Biochemist: How does a binder grip a greasy patch with charged and polar groups around its edge? That is the problem posed by this carrier domain-containing protein from Idiomarinaceae.

The target sequence is: MTIREHQLEQMIRDVMDEVAAETGRETLNQIDSQTLLAESGLDSLGLAIVMARLETRLGFDPFARTSDAQFPRTFSELVALYRRQL

The starting minibinder, 76 residues long, is: DKEIEKKIKFLKELLEQVKEQKEELEREVKEAKKEGASPGTLAKLENFLEDYKRAERIVKEYIENAEEALERLRNQ

This is the structural model for those sequences.
Amino acid sequence: MTIREHQLEQMIRDVMDEVAAETGRETLNQIDSQTLLAESGLDSLGLAIVMARLETRLGFDPFARTSDAQFPRTFSELVALYRRQL
Amino acid sequence: DKEIEKKIKFLKELLEQVKEQKEELEREVKEAKKEGASPGTLAKLENFLEDYKRAERIVKEYIENAEEALERLRNQ
């Protein structure tokens, strides 16, 4: 399956909403590319779960292209981790 | 140096949180099986446990990368 960047962003938003609902949060704040993930309504634990679920759905490891990947702080950084695999 | 050390501390604290939740879910799955929980309930719990196992591996990889970076700086 081929995923374009805006489809990837929507999938990531959908997974973030799923994790928030499962961890007892109501809804996340509106997110754009510069949004700090800590301001979205997810904590660091929730973000780690988001990344785990994205690995399952996308079928690839965010570290596959780089050993120097850093823990993402913004939405655009999170998207970039997975875009490298496309 | 100090920024990398700060990242390592943050990541190690996050790792402990992930491990605690994973261990709690492991207990919940074991108890649900003993009590004869429905297949749907068990599947939901086991999917959550798999998420936490993957999260644990991911955070460990970030820690290893950061520790390697710190070691390289100190050996220059």
């Amino acid at each position: 399956m081929t995923i374009r960047e805006h489809q990837l962003e929507q999938m990531i938003r959908d997974v973030m909403d799923e994790v928030a609902a499962e961890t007892g949060r109501e809804t996340l704040n509106q997110i754009d590319s510069q949004t700090l993930l800590a301001e979205s309504g997810l904590d660091s634990l929730g973000l780690a779960i988001v990344m785990a679920r994205l690995e399952t759905r996308l079928g690839f490891d965010p570290f596959a292209r780089t050993s120097d990947a850093q823990f993402p702080r913004t939405f655009s950084e999170l998207v970039a981790l997975y875009r490298r695999q496309l | 140096d100090k920024e990398i050390e700060k990242k390592i501390k943050f990541l190690k604290e996050l790792l402990e949180q992930v491990k605690e939740q994973k261990e709690e879910l492991e207990r919940e799955v074991k108890e649900a099986k003993k009590e004869g929980a429905s297949p749907g309930t068990l599947a939901k719990l086991e999917n959550f446990l798999e998420d936490y196992k993957r999260a644990e591996r991911i955070v460990k990889e970030y820690i290893e990368n950061a520790e390697e970076a710190l070691e390289r700086l100190r050996n220059q």

Structural biologist: Two binder helices lie against the site, which includes the target's helical Leu45, Ala48, Ile49 and Met51 and its loop residues Phe63 and Phe71. However plausible they seem, all the structures and binding effects here are computed, not measured.

Biochemist: What does Leu14→Tyr do in the binder's first helix?

Structural biologist: Leu14 rests against target Ser44, Leu45 and Phe71. With tyrosine, predicted affinity decreases sharply. No reliable pose emerges, perhaps because the larger, hydroxyl-bearing ring does not fit.

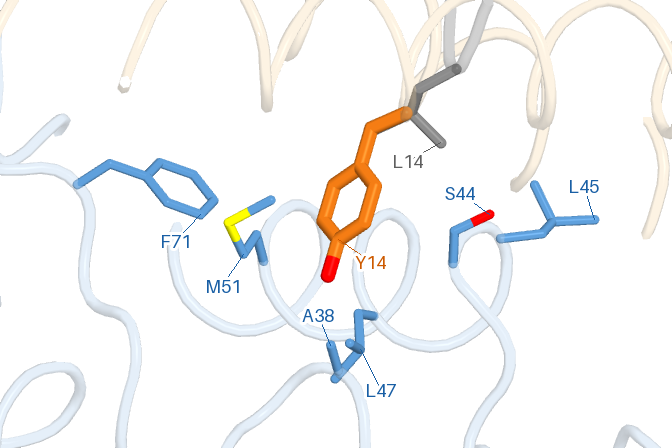
Leu14→Tyr near target Ser44, Leu45 and Phe71, with the old side chain gray, the new one orange and target residues blue. These views use one predicted model apiece and draw its polar contacts as dashes; only those that persist from model to model count as bonds in the text.

Biochemist: And Val18→Arg, a turn along?

Structural biologist: Val18 contacts target Leu45. The design is far inferior by the score and cannot be placed with confidence. A long, charged side chain probably suits that hydrocarbon surface poorly.

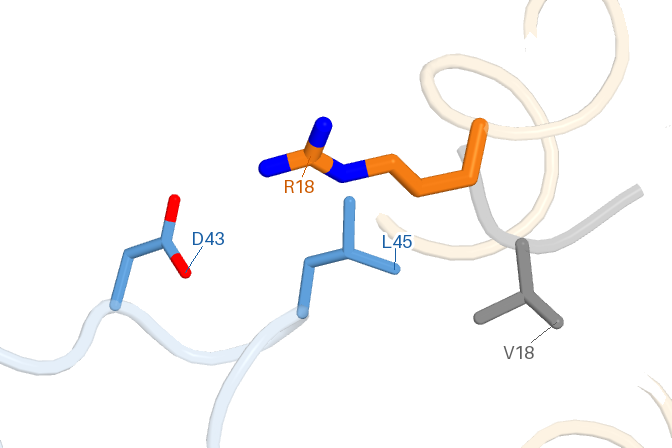
Val18→Arg laid onto the earlier pose, near target Asp43 and Leu45.

Biochemist: What about Glu61→Lys with Ala69→Glu, in the second helix?

Structural biologist: Glu61 lies against target Phe63, while the binder's Ala69 has no steady partner. Predicted affinity increases, making this the running best. Lys61 keeps the Phe63 contact, and Glu69 grazes target Gln70. Removing a negative charge near target Asp61 may help, but neither edit is tested alone.

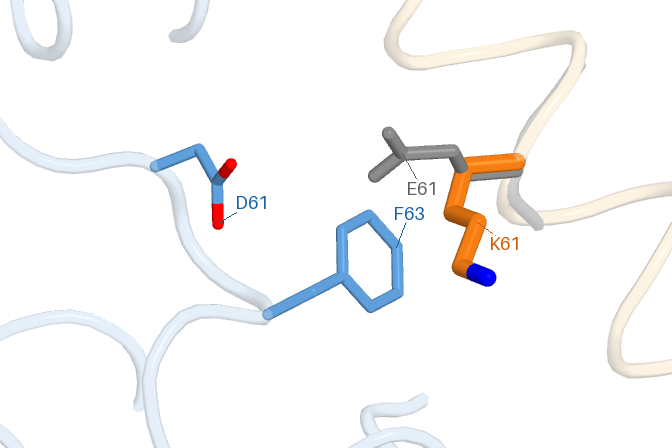
Glu61→Lys beside target Asp61 and Phe63.

Biochemist: With both carried forward, what do Ile58→Ser and Tyr62→Leu do?

Structural biologist: Ile58 covers target Met51 and Ala52; Tyr62 meets target Met51, Phe63, Ala69, Gln70 and Phe71. Predicted affinity decreases greatly. Ser58 only skims the target, and Leu62 retains just the phenylalanines. Binder Leu11 loses target Phe71, and binder Asn65 loses its hydrogen bond to the target's Ser67 backbone. The smaller pair probably underfills the interface.

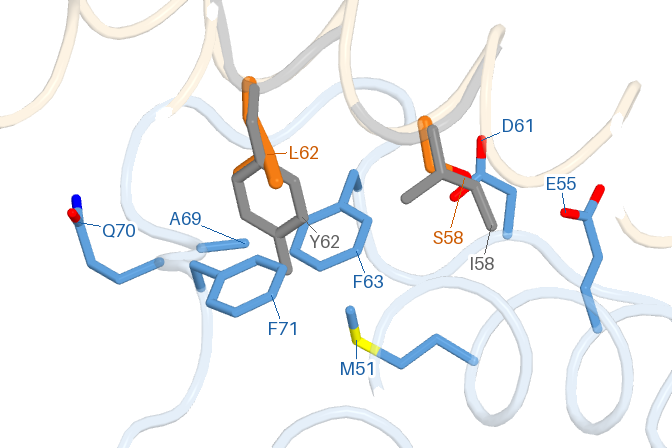
Ile58→Ser and Tyr62→Leu with target Met51, Phe63 and Phe71.

Biochemist: How does Gln21→Trp fare?

Structural biologist: Gln21, in the first helix, just brushes target Leu45. By the score, the design is much inferior. Tryptophan settles against Leu45, but binder Leu11 loses target Phe71, suggesting that the added bulk disturbs packing elsewhere.

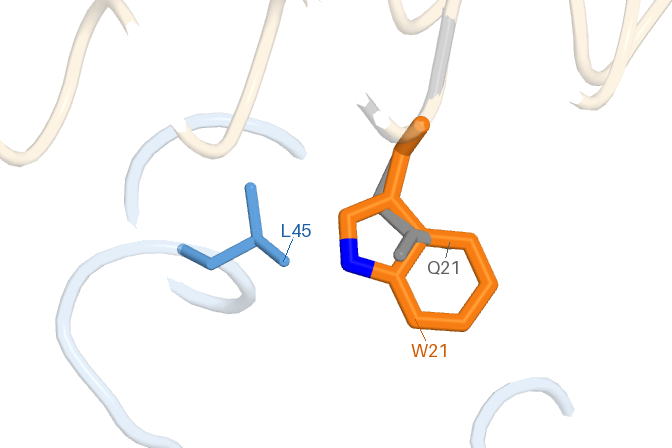
Gln21→Trp beside target Leu45.

Biochemist: What does Leu14→Tyr do with Lys61 and Glu69 present?

Structural biologist: It replaces the same leucine against target Ser44, Leu45 and Phe71. Again predicted affinity decreases steeply, with no dependable pose. The second-helix edits apparently do nothing to accommodate the ring.

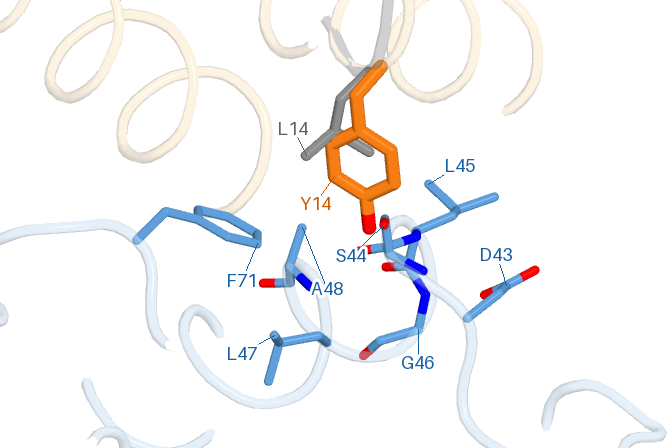
Leu14→Tyr laid onto the earlier pose, near target Ser44, Leu45 and Phe71.

Biochemist: And Val18→Leu together with Ala55→Met?

Structural biologist: Val18 meets target Leu45, and Ala55, in the second helix, meets target Ala48. The pair is far inferior by the score, and its placement is uncertain. Both edits add hydrophobic bulk, so crowding at either position is plausible.

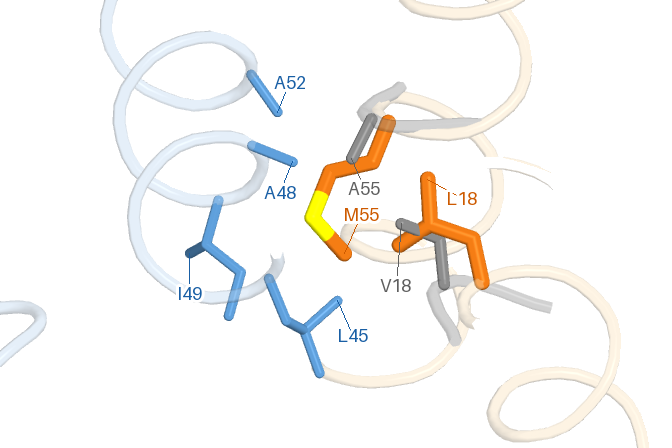
Val18→Leu and Ala55→Met with target Leu45, Ala48, Ile49 and Ala52.

Biochemist: What about Ala55→Leu alone?

Structural biologist: This changes only the methyl group facing target Ala48. Predicted affinity decreases sharply, and no convincing complex forms. The helices probably approach too closely here to admit leucine.

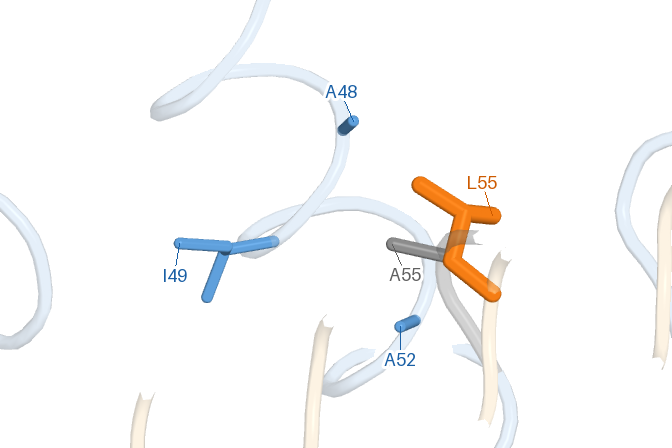
Ala55→Leu facing target Ala48, Ile49 and Ala52.

Biochemist: What happens with Leu14→Ser?

Structural biologist: The leucine's partners are target Ser44, Leu45 and Phe71. The design is greatly inferior by the score, without a trustworthy pose. Taken with tyrosine, this suggests that the position needs a nonpolar side chain of moderate size.

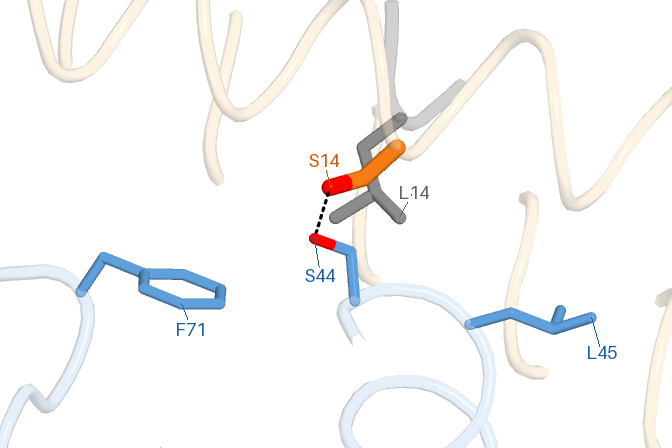
Leu14→Ser with target Ser44, Leu45 and Phe71.

Biochemist: And Arg54→Val, in the second helix?

Structural biologist: Arg54 leans on target Ala52, forms a salt bridge with target Glu55 and hydrogen-bonds to target Thr56. Predicted affinity is about unchanged, so the running best stays. Valine keeps only the Ala52 contact. The polar bonds may add little, since water competes for such partners.

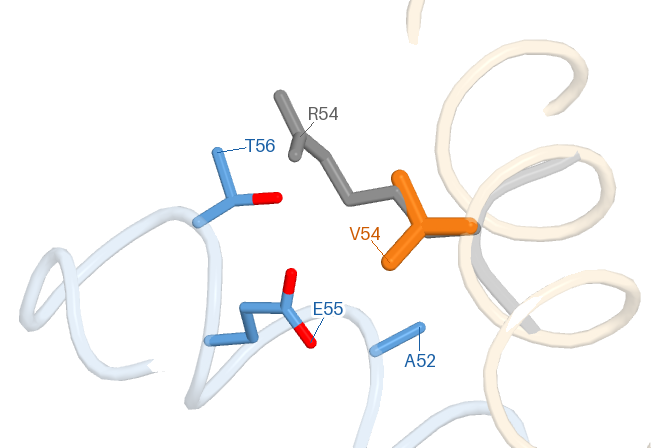
Arg54→Val beside target Ala52, Glu55 and Thr56.

Biochemist: How about Asp51→Arg with Glu69→Asn?

Structural biologist: Asp51 forms a salt bridge with target Arg53, while Glu69 hardly reaches target Gln70. There is a large decrease in predicted affinity, and the pose is unresolved. Repulsion between arginines is a likely cause, though the edits are not separated.

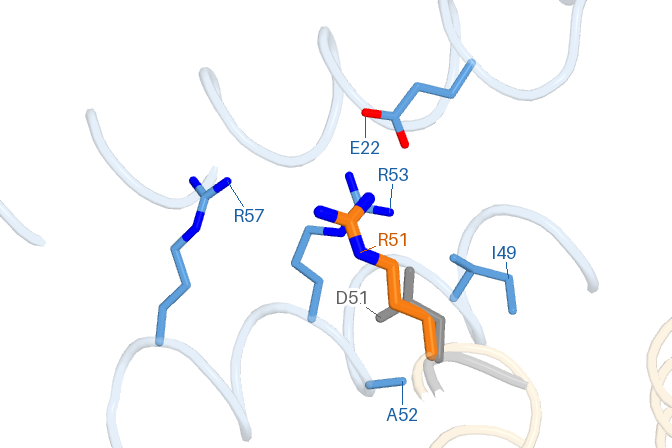
Asp51→Arg laid onto the earlier pose, near target Ile49 and Arg53.

Biochemist: What do Phe48→Arg and Tyr62→Arg do?

Structural biologist: Phe48, in the second helix, lies against target Glu22; Tyr62 sits among target Met51, Phe63 and Phe71. This design is far inferior by the score. Arg48 merely grazes Glu22. Arg62 keeps Phe63 and hydrogen-bonds to the target's Asp68 backbone, while binder Lys7, Lys61 and Asn65 lose contacts. A charged group is probably a poor substitute for the ring at 62, although either edit could contribute.

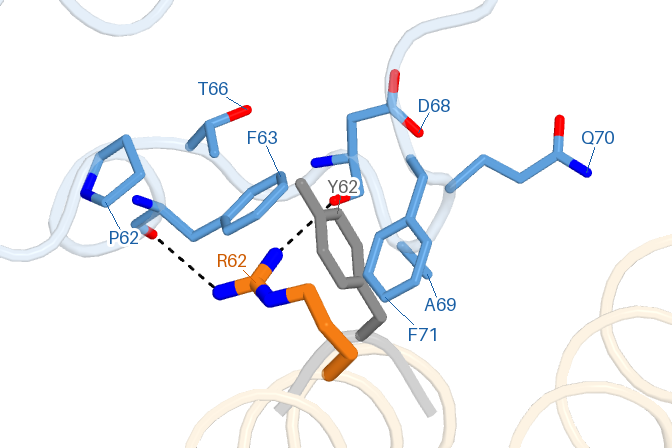
Tyr62→Arg with target Phe63, Asp68 and Phe71.

Biochemist: And Val59→Tyr?

Structural biologist: Val59, also in the second helix, has only glancing contact with target Ala48. Predicted affinity decreases markedly, with no reliable pose. Light contact need not mean spare room, and the ring may simply be too large.

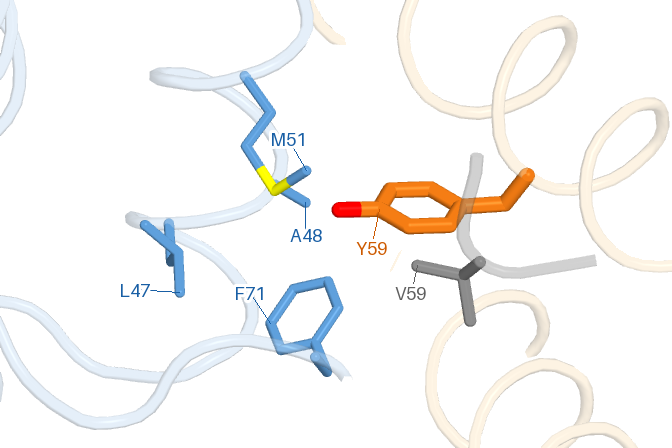
Val59→Tyr near target Leu47, Ala48, Met51 and Phe71.

Biochemist: What about Tyr62→Phe?

Structural biologist: Tyr62 touches target Met51, Phe63, Ala69, Gln70 and Phe71. The design is superior by the score and becomes the running best. Phe62 keeps those partners and adds target Pro72. Binder Arg54, Ile58 and Asn65 gain packing against target Glu55, Phe63 and Asp68, respectively. Dropping the hydroxyl probably lets the ring nestle in without burying a polar group.

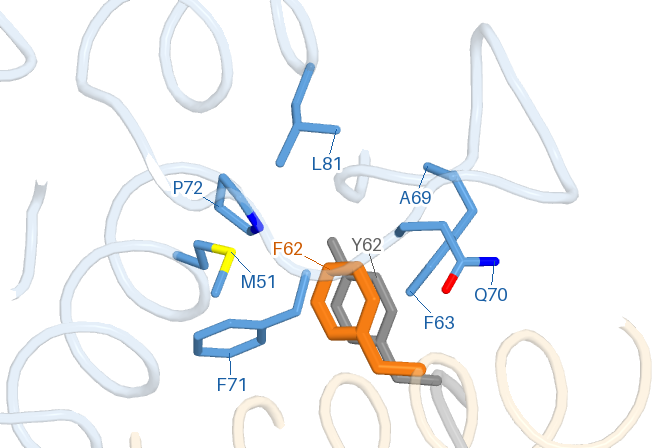
Tyr62→Phe among target Met51, Phe63, Phe71 and Pro72.

Biochemist: With Phe62 carried forward, what does Lys61→Gln do?

Structural biologist: Lys61 lies along target Phe63 and hydrogen-bonds to the target's Ser67 backbone. Predicted affinity holds roughly level, and lysine stays. Glutamine retains Phe63, though binder Ile58 and Phe62 shed some contacts. A positive charge seems unnecessary here.

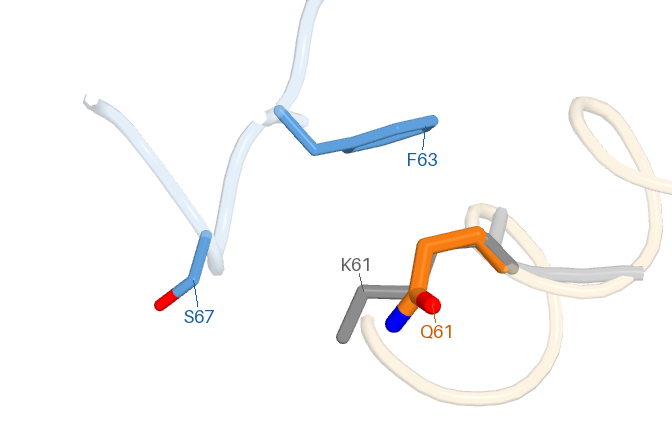
Lys61→Gln beside target Phe63 and Ser67.

Biochemist: And Phe48→Leu with Ile58→Leu?

Structural biologist: Phe48 meets target Glu22, and Ile58 now covers target Met51, Ala52, Pro62 and Phe63. The design is about equal by the score and is not kept. Leu58 preserves those contacts, Leu48 brushes target Arg53, and binder Phe62 loses target Pro72. A similar aliphatic group appears sufficient at 58, and the ring at 48 looks dispensable.

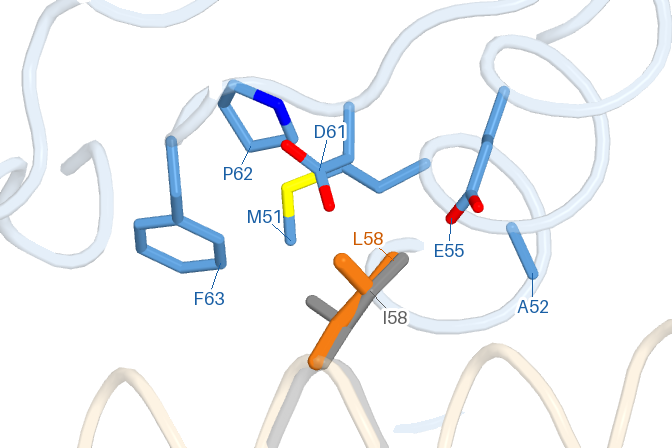
Ile58→Leu with target Met51, Ala52, Pro62 and Phe63.

Biochemist: How do Arg54→Tyr and Phe62→Gln fare?

Structural biologist: Arg54 engages target Ala52, Glu55 and Thr56, while Phe62 sits between target Met51 and the loop. Predicted affinity decreases greatly, leaving no credible pose. I suspect the loss of the nonpolar ring at 62, but tyrosine at 54 is untested alone.

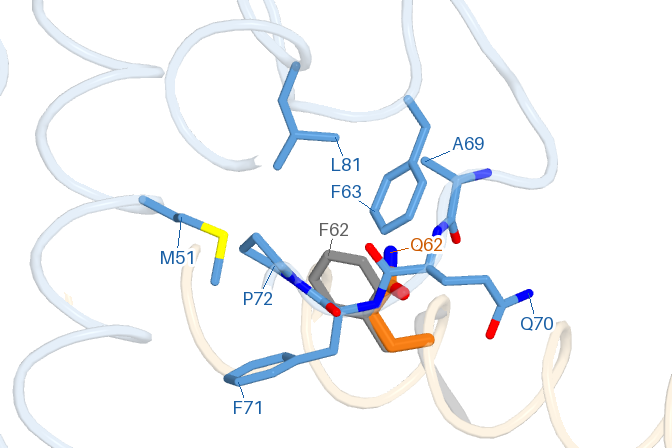
Phe62→Gln laid onto the earlier pose, among target Met51, Phe63 and Phe71.

Biochemist: What about Lys61→Phe with Asn65→His?

Structural biologist: Lys61 contacts target Phe63 and Ser67. Asn65 hydrogen-bonds to the target backbone at Ser67 and Ala69 and rests against target Asp68. The pair is much inferior by the score. Phe61 touches target Phe63 and Ala69, and His65 touches Ser67, but those hydrogen bonds vanish, and binder Ile58 and Phe62 lose their proline contacts. The new packing probably cannot replace the polar hold on the loop.

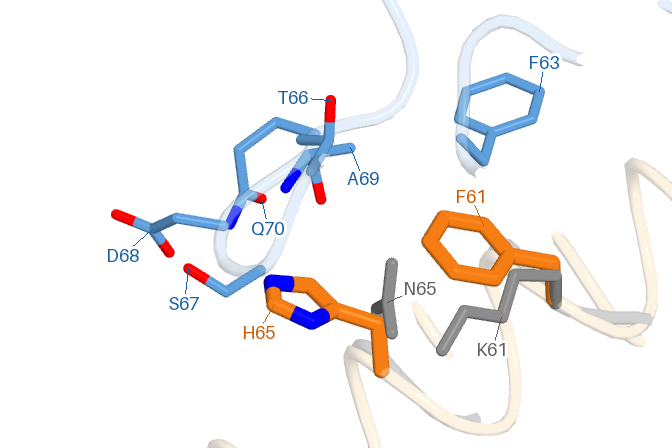
Lys61→Phe and Asn65→His with target Phe63, Ser67, Asp68 and Ala69.

Biochemist: And Phe48→Gln with Ala55→Thr?

Structural biologist: Phe48 meets target Glu22, and Ala55 faces target Ala48. Predicted affinity decreases steeply. Gln48 finds no steady partner, while Thr55 touches target Ala48 and Ile49. Binder Asp51 loses target Ile49, and binder Arg54 loses target Glu55. Threonine may wedge the helices apart, consistent with the other enlargements at 55, though glutamine could share the blame.

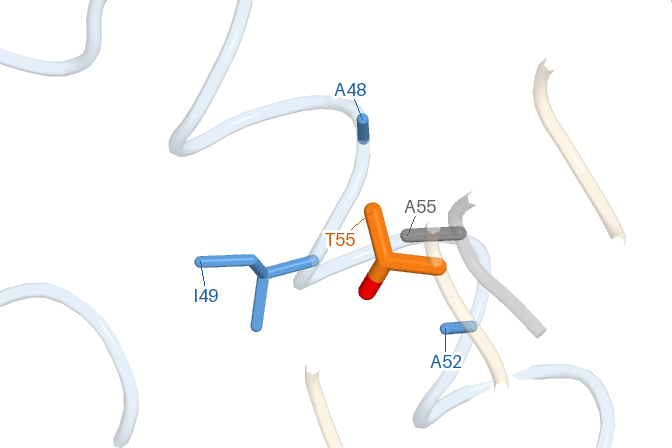
Ala55→Thr facing target Ala48, Ile49 and Ala52.

Biochemist: Which design is best overall?

Structural biologist: The one carrying Glu61→Lys, Tyr62→Phe and Ala69→Glu. It is far superior to the start by the score, and its interface is confidently predicted.

Its sequence is: DKEIEKKIKFLKELLEQVKEQKEELEREVKEAKKEGASPGTLAKLENFLEDYKRAERIVKKFIENAEEELERLRNQ

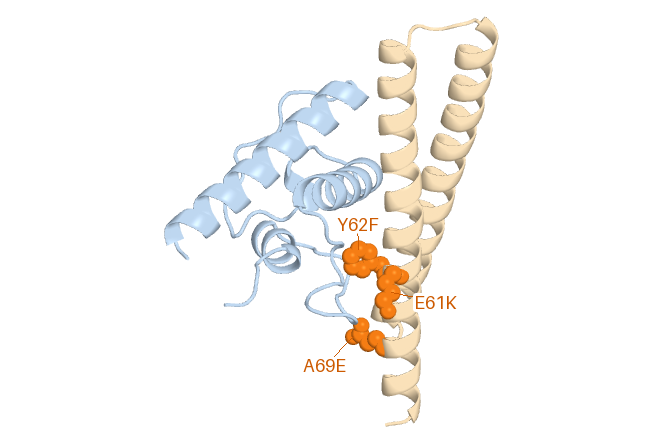
The final complex, with the target pale blue, the binder pale orange and the side chains changed from the start as orange spheres.

Biochemist: So what does this target want from a binder?

Structural biologist: The predictions favor a closely fitted nonpolar center: phenylalanine at binder position 62 among target Met51, Phe63 and Phe71, isoleucine or leucine at 58, and alanine at 55. On the binder's first helix, they favor Leu14 and Val18 over target Leu45.

At the edge, they favor lysine or glutamine at binder position 61, binder Asp51 opposite target Arg53, and binder Asn65 along the target's loop backbone, though much of that evidence comes from paired edits. Binder position 54 accepts valine, and 48 accepts leucine alongside Leu58.

They argue against added bulk at binder positions 21, 55 and 59, tyrosine or serine at 14, arginine at 18 and, probably, giving up the aromatic ring at 62.